Scientist: A lone tryptophan sits in the largely helical site on our target, a bacterial toxin 28 domain-containing protein from Bacillales.

The target sequence is: MNQQERTYSHLTEMDLKGAQRDLDGNPVPKPGGGYYDHAQEVSDAYRGLVDMKKSWEGVLRDPNLDTELRQLYTFKLDEVDVSMKKIEDMFAPHGGVFPPK

The starting minibinder, 76 residues long, is: MSEEERSKARKFMLRAYIELRQMAKKGASSSEIAKRAKEKIKAFKKIFPNESELPKLFIDLVKSLAFFVFIVRINR

Co-folded model of the target and the binder:
């Protein structure tokens, strides 16, 4: 499973709803006790988005990249930026995506 | 494969991805986009049977689009 698959497997609608519940102080209970930590899963996935963005920015630095591929990777960066912004906005009232431990 | 044919394959992929993004902006579900993406991959492989790397890139691009569709929809 590549880095993109790992990252997006933890960014489903259910994961985002669970993360919002965690941030609001209403986490989902586990059947055997304790609570799921969807906020941590989304924060880890956000780190994956940062890494993928850096990789694609590297691809776009190639002045010889074919015009069509350049546009595809540009679309991809835009999509990641929108996704990262949403996650950042979700966590901002609660200390940010990487709060102090 | 000639550079002209490679360029045609890249253009096919770009146009296909643009169509999927337009579907996303018009409110298509992740399931609908995945179905259309599979159709584009099948058509690509019939037209460009010797181009094996571009379909892999297309699949990777489409995987992230599902999350983007969700994010765009909830920002309305």
């Amino acid at each position: 499973m590549n880095q993109q698959e790992r990252t997006y497997s933890h960014l489903t609608e259910m994961d985002l709803k669970g993360a919002q519940r965690d941030l609001d102080g209403n986490p989902v209970p586990k059947p055997g006790g304790g609570y799921y930590d969807h906020a941590q899963e989304v924060s880890d996935a956000y780190r994956g988005l940062v890494d993928m963005k850096k990789s694609w920015e590297g691809v776009l630095r190639d002045p010889n990249l074919d015009t069509e591929l350049r546009q595809l990777y540009t679309f991809k960066l835009d999509e990641v930026d929108v996704s990262m912004k949403k996650i950042e906005d979700m966590f901002a009232p609660h200390g940010g995506v990487f709060p102090p431990k | 494969m000639s550079e002209e044919e490679r360029s045609k394959a890249r253009k096919f992929m770009l146009r296909a991805y643009i169509e999927l993004r337009q579907m996303a902006k018009k409110g298509a579900s992740s399931s609908e986009i995945a179905k259309r993406a599979k159709e584009k991959i099948k058509a690509f492989k019939k037209i460009f049977p010797n181009e094996s790397e571009l379909p892999k890139l297309f699949i990777d691009l489409v995987k992230s689009l599902a999350f983007f569709v969700f994010i765009v929809r909830i920002n309305r």

Colleague: Its first and third helices face the target. Every structure and binding change we discuss is a computational prediction, not an observation.

Scientist: Each step substitutes a binder residue in the current lead, the best design so far. With Asp60 to Phe, in helix 3, does the binder become less sticky?

Colleague: No, it is predicted to be about equally sticky, so Asp60 stays. Both residues make a backbone hydrogen bond with target Gln4, which may explain why the side chain matters little here.

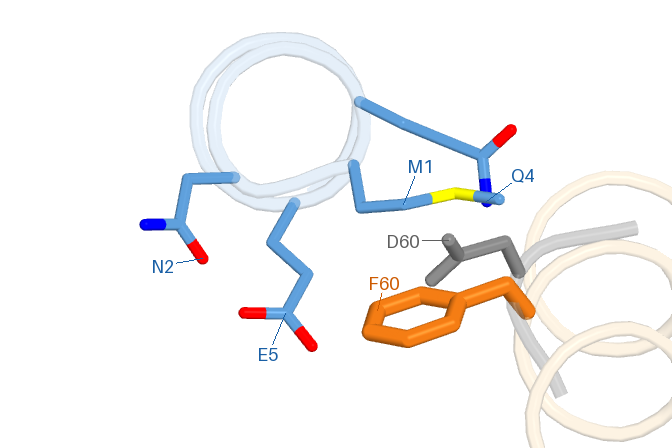
Asp60 to Phe, with the old side chain gray, the new one orange, and target Met1, Asn2, Gln4 and Glu5 blue. Only one of the repeated predictions is pictured each time, with dashes for its possible hydrogen bonds; the discussion ignores those that don't recur across predictions.

Scientist: Would Arg10 to Phe, in helix 1, hurt the binder's grip?

Colleague: Yes, predicted binding weakens greatly. Arg10 lies against target Asp66, Glu68 and Leu69, forming salt bridges with both acids. The variant has no reliable placement, plausibly because a neutral ring cannot pair with those charges. Arg10 stays.

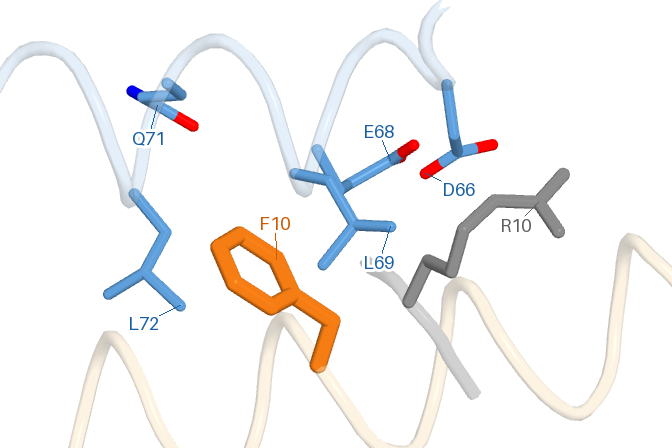
Arg10 to Phe beside target Asp66, Glu68 and Leu69.

Scientist: Could Ile74 to Phe, in the loop after helix 3, cost some grip?

Colleague: No, the modelled grip tightens greatly, making this the current lead. Isoleucine touches only target Lys86. Phenylalanine reaches target Glu13, Leu16 and Lys17, with a backbone hydrogen bond to Lys86. The larger ring probably helps by covering the leucine and the hydrocarbon stems of its charged neighbours.

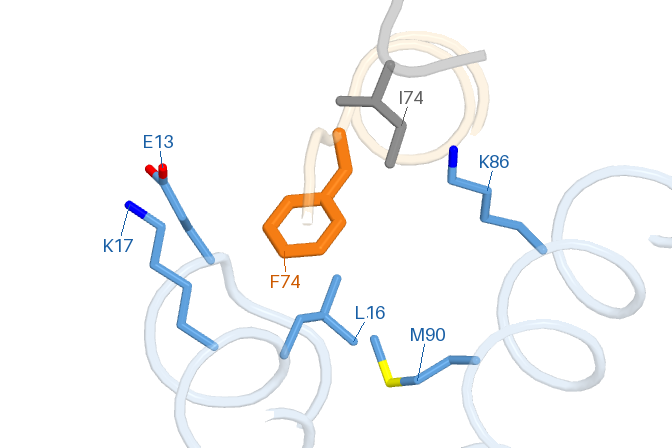
Ile74 to Phe with target Glu13, Leu16, Lys17 and Lys86.

Scientist: Is binding preserved with Ser64 to Asp, in helix 3?

Colleague: No, predicted binding is reduced, so the current lead stands. Serine hydrogen-bonds to target Tyr8, whereas aspartate rests against that ring, hydrogen-bonds to target Gln4 and forms a salt bridge with Lys76. That looks favorable, so the cost may lie nearby: binder Tyr17 and Leu61 now also bond to that lysine, and binder Met13 loses contact with target Leu72.

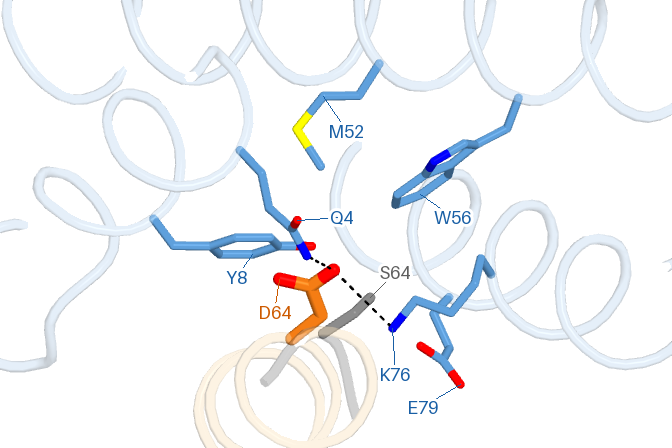
Ser64 to Asp among target Gln4, Tyr8, Trp56 and Lys76.

Scientist: If we change Tyr17 to Ile, in helix 1, does the binder hold on any differently?

Colleague: Yes, it is expected to hold on better, and Ile17 is carried forward. It keeps tyrosine's contacts with target Leu72 and Phe75 but gives up the hydrogen bond to Glu79. A compact nonpolar side chain seems to suit this patch, where a hydroxyl may not repay the cost of shedding water.

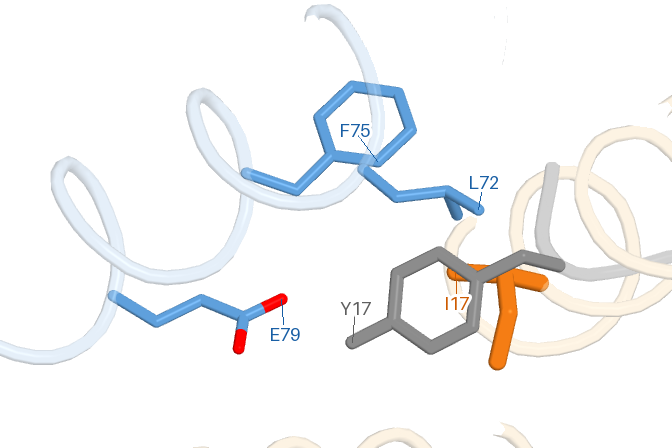
Tyr17 to Ile beside target Leu72, Phe75 and Glu79.

Scientist: With Lys63 to Arg, in helix 3, is the binder less sticky?

Colleague: No, computed stickiness is about the same, and Lys63 stays. Arginine still touches target Glu5 but lacks lysine's salt bridge to it. A long, positive side chain may be enough without that exact pairing.

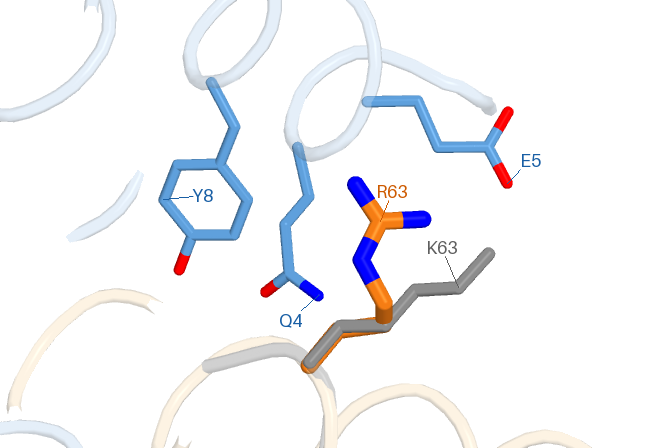
Lys63 to Arg with target Gln4, Glu5 and Tyr8.

Scientist: Would Phe68 to Pro, also in helix 3, hurt the grip?

Colleague: Yes, it is predicted to weaken binding severely, so Phe68 remains. The ring sits against target Glu79 and Val82, while the proline variant cannot be placed with confidence. Proline removes that broad surface and lacks the backbone hydrogen a helix needs, and either could be responsible.

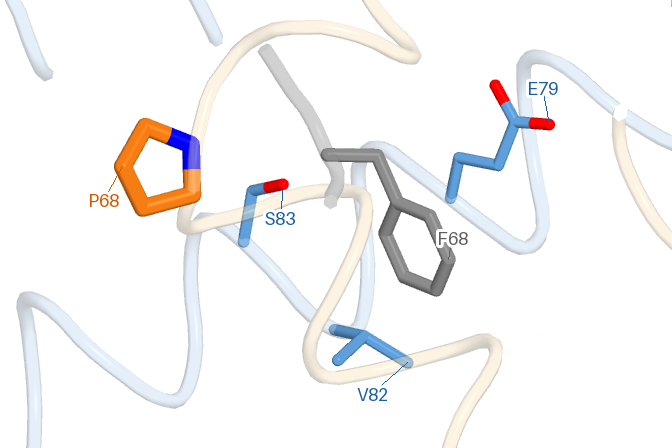
Phe68 to Pro, laid onto the earlier design's pose, with target Glu79, Val82 and Ser83.

Scientist: Could its neighbour, Phe67 to Asn, cost some grip?

Colleague: No, the predicted grip stays much as before, and the current lead keeps Phe67. Phenylalanine touches target Tyr8 and Leu11, and asparagine retains only Tyr8. Either the ring contributes little, or gains elsewhere compensate, such as a salt bridge from binder Arg21 to target Asp78.

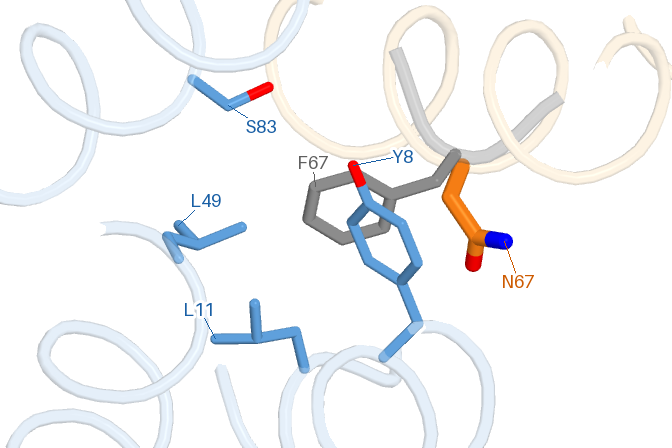
Phe67 to Asn near target Tyr8, Leu11 and Ser83.

Scientist: Does binding survive Leu14 to Glu, in helix 1?

Colleague: No, it is sharply reduced in the prediction, so Leu14 stays. Leucine nestles against target Glu68, Gln71 and Leu72. No dependable arrangement emerges for glutamate, which would presumably bury a negative charge next to the target's own acid.

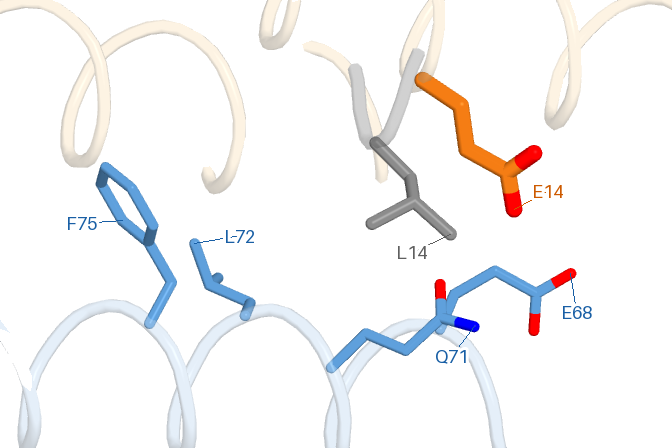
Leu14 to Glu with target Glu68, Gln71, Leu72 and Phe75.

Scientist: If we put Ser64 to Asp into the current lead, does it hold on differently?

Colleague: Yes, it is predicted to hold on better, and Asp64 is carried forward. Aspartate keeps serine's hydrogen bond to target Tyr8, adds one to Gln4, touches Trp56 and pairs with Lys76. This differs from the earlier attempt only in having Ile17 instead of Tyr17 in the binder. Perhaps the tyrosine competes for that lysine, so the value of a substitution depends on its surroundings.

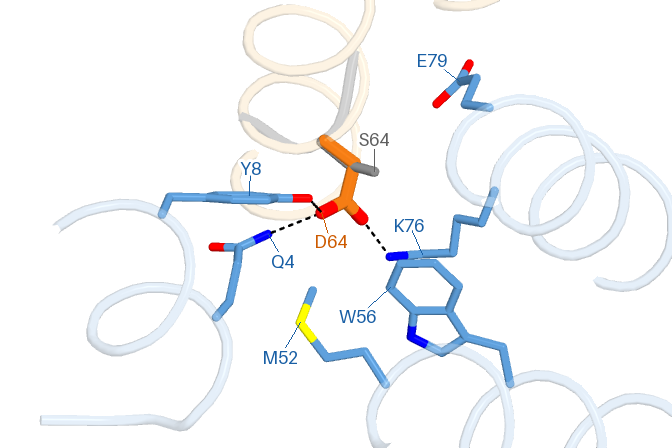
Ser64 to Asp with target Gln4, Tyr8, Trp56 and Lys76.

Scientist: With Asp60 to Tyr, in helix 3, does the binder become less sticky?

Colleague: Yes, far less sticky by prediction, so Asp60 stays. Tyrosine still hydrogen-bonds to target Gln4, but the binder shifts, and its Arg10 no longer lies snugly against target Asp66 and Glu68. Bulk alone is a poor explanation, since phenylalanine is tolerated in the starting design. The hydroxyl or the intervening substitutions may matter.

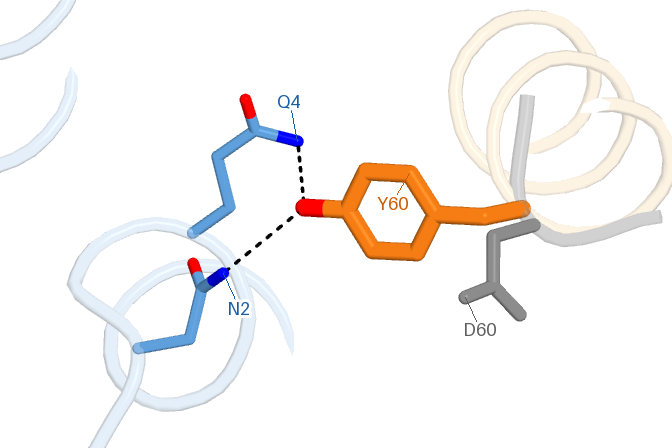
Asp60 to Tyr, with the old binder laid onto the new pose, near target Asn2 and Gln4.

Scientist: Would Arg21 to Gln, in helix 1, hurt the grip?

Colleague: Yes, modelled binding becomes much weaker, and Arg21 is kept. Arginine leans on target Phe75 and forms a salt bridge with Glu79. The variant's placement is uncertain, but glutamine, being shorter and neutral, probably cannot do both jobs.

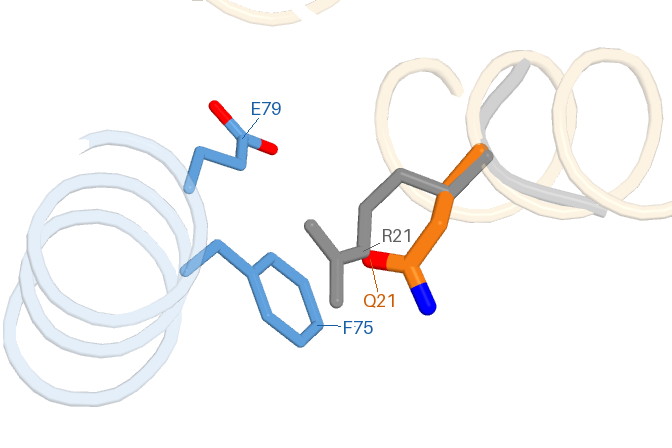
Arg21 to Gln, laid onto the earlier design's pose, with target Phe75 and Glu79.

Scientist: Could Ile71 to Trp, in helix 3, cost some grip?

Colleague: Yes, the computed grip loosens greatly, so Ile71 remains. Isoleucine fits against target Ser83 and Lys86, while tryptophan meets Leu16 instead. Binder Asp64 also loses its hydrogen bond to target Tyr8, suggesting that the bulky ring disturbs the fit along the helix.

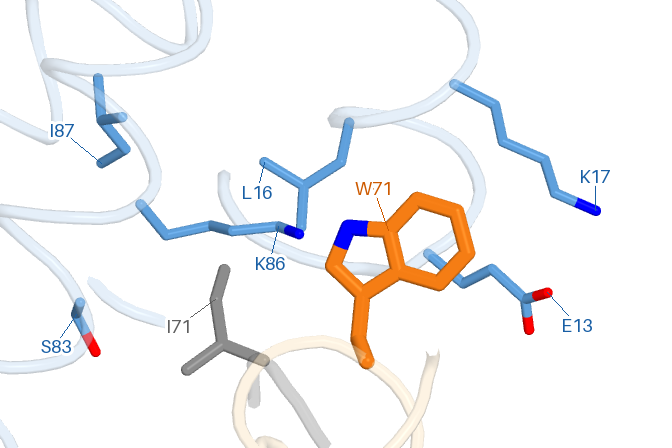
Ile71 to Trp among target Leu16, Ser83 and Lys86.

Scientist: Is binding preserved with Asp64 to Thr?

Colleague: No, it is expected to drop, and Asp64 stays. Threonine keeps the contacts with target Gln4 and Trp56, but loses the hydrogen bond to Tyr8 and trades the Lys76 salt bridge for a hydrogen bond. The charged carboxylate appears the better partner in this lead.

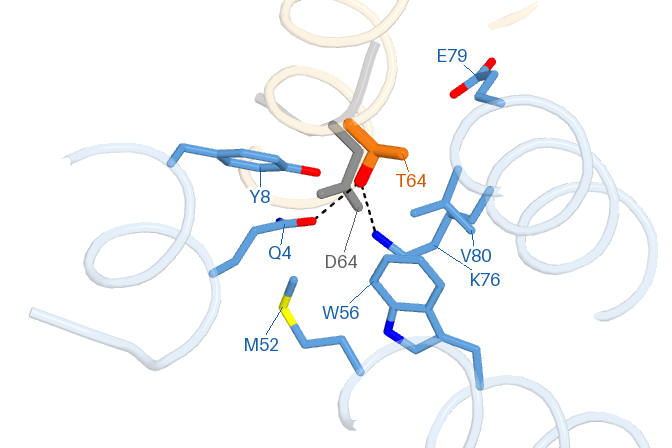
Asp64 to Thr beside target Gln4, Tyr8, Trp56 and Lys76.

Scientist: If we change Lys63 to Thr, is the hold any different?

Colleague: Yes, the binder is predicted to lose much of its hold, so Lys63 stays. Lysine touches target Gln4 and pairs with Glu5, whereas threonine meets only Tyr8. Since arginine is tolerated in an earlier lead without the salt bridge, length and positive charge may matter more than that particular bond.

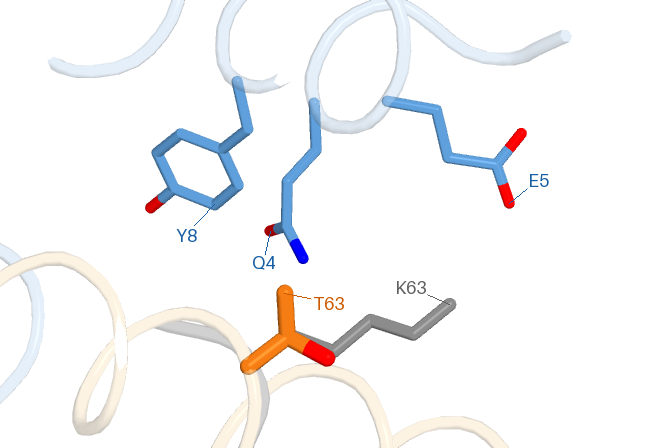
Lys63 to Thr with target Gln4, Glu5 and Tyr8.

Scientist: With Ser7 to Tyr, in helix 1, does the binder become less sticky?

Colleague: Yes, predicted stickiness falls steeply, and Ser7 is kept. Serine only grazes target Glu68, and tyrosine finds no consistent partner. Farther away, binder Phe74 trades target Glu13 for Met90, but the contacts do not explain so large a loss.

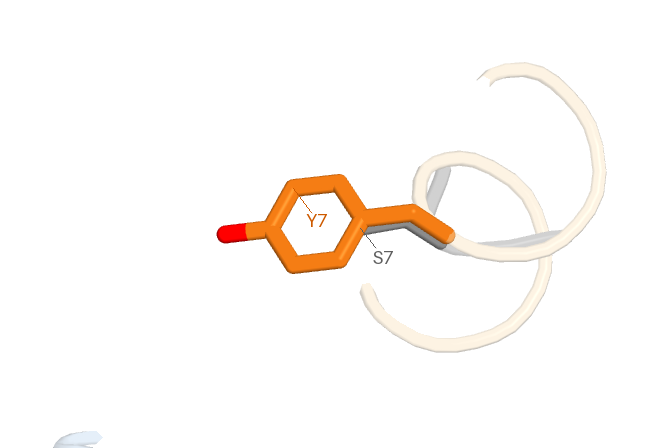
Ser7 to Tyr, with the old binder laid onto the new pose.

Scientist: Which design comes out best overall?

Colleague: The one combining Ile74 to Phe, Tyr17 to Ile and Ser64 to Asp. It is predicted to bind far better than the start, with a confidently modelled interface.

Its sequence is: MSEEERSKARKFMLRAIIELRQMAKKGASSSEIAKRAKEKIKAFKKIFPNESELPKLFIDLVKDLAFFVFIVRFNR

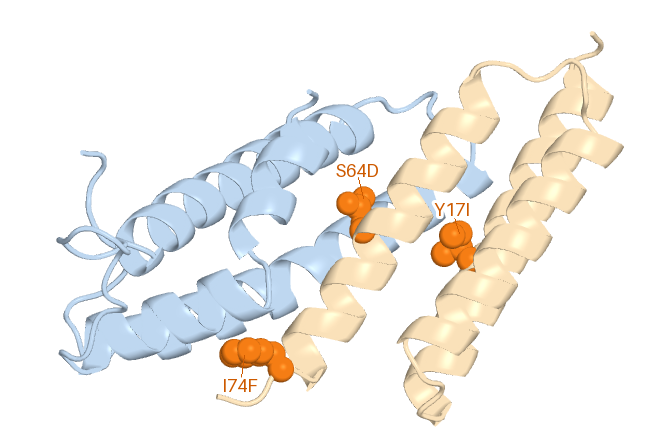
The final complex, with the target pale blue, the binder pale orange, and the side chains that differ from the start as orange spheres.

Scientist: So what does this target want from a binder?

Colleague: On binder helix 1, the predictions favor nonpolar Leu14 and Ile17 over the target's Leu72 and Phe75 patch, flanked by arginines: Arg10 for target Asp66 and Glu68, and Arg21 for target Glu79.

On helix 3, they favor a long positive side chain at 63, and aspartate at 64 facing target Lys76, provided binder position 17 is isoleucine rather than tyrosine. Binder Phe68 and the moderately sized Ile71 supply nonpolar contact, while the ring at 67 seems dispensable. The largest gain comes from an aromatic ring at 74 reaching target Leu16.

They disfavor removing the positive side chains at binder positions 10, 21 or 63, and introducing an acid at 14, proline at 68, tryptophan at 71, or tyrosine at 7 or 60.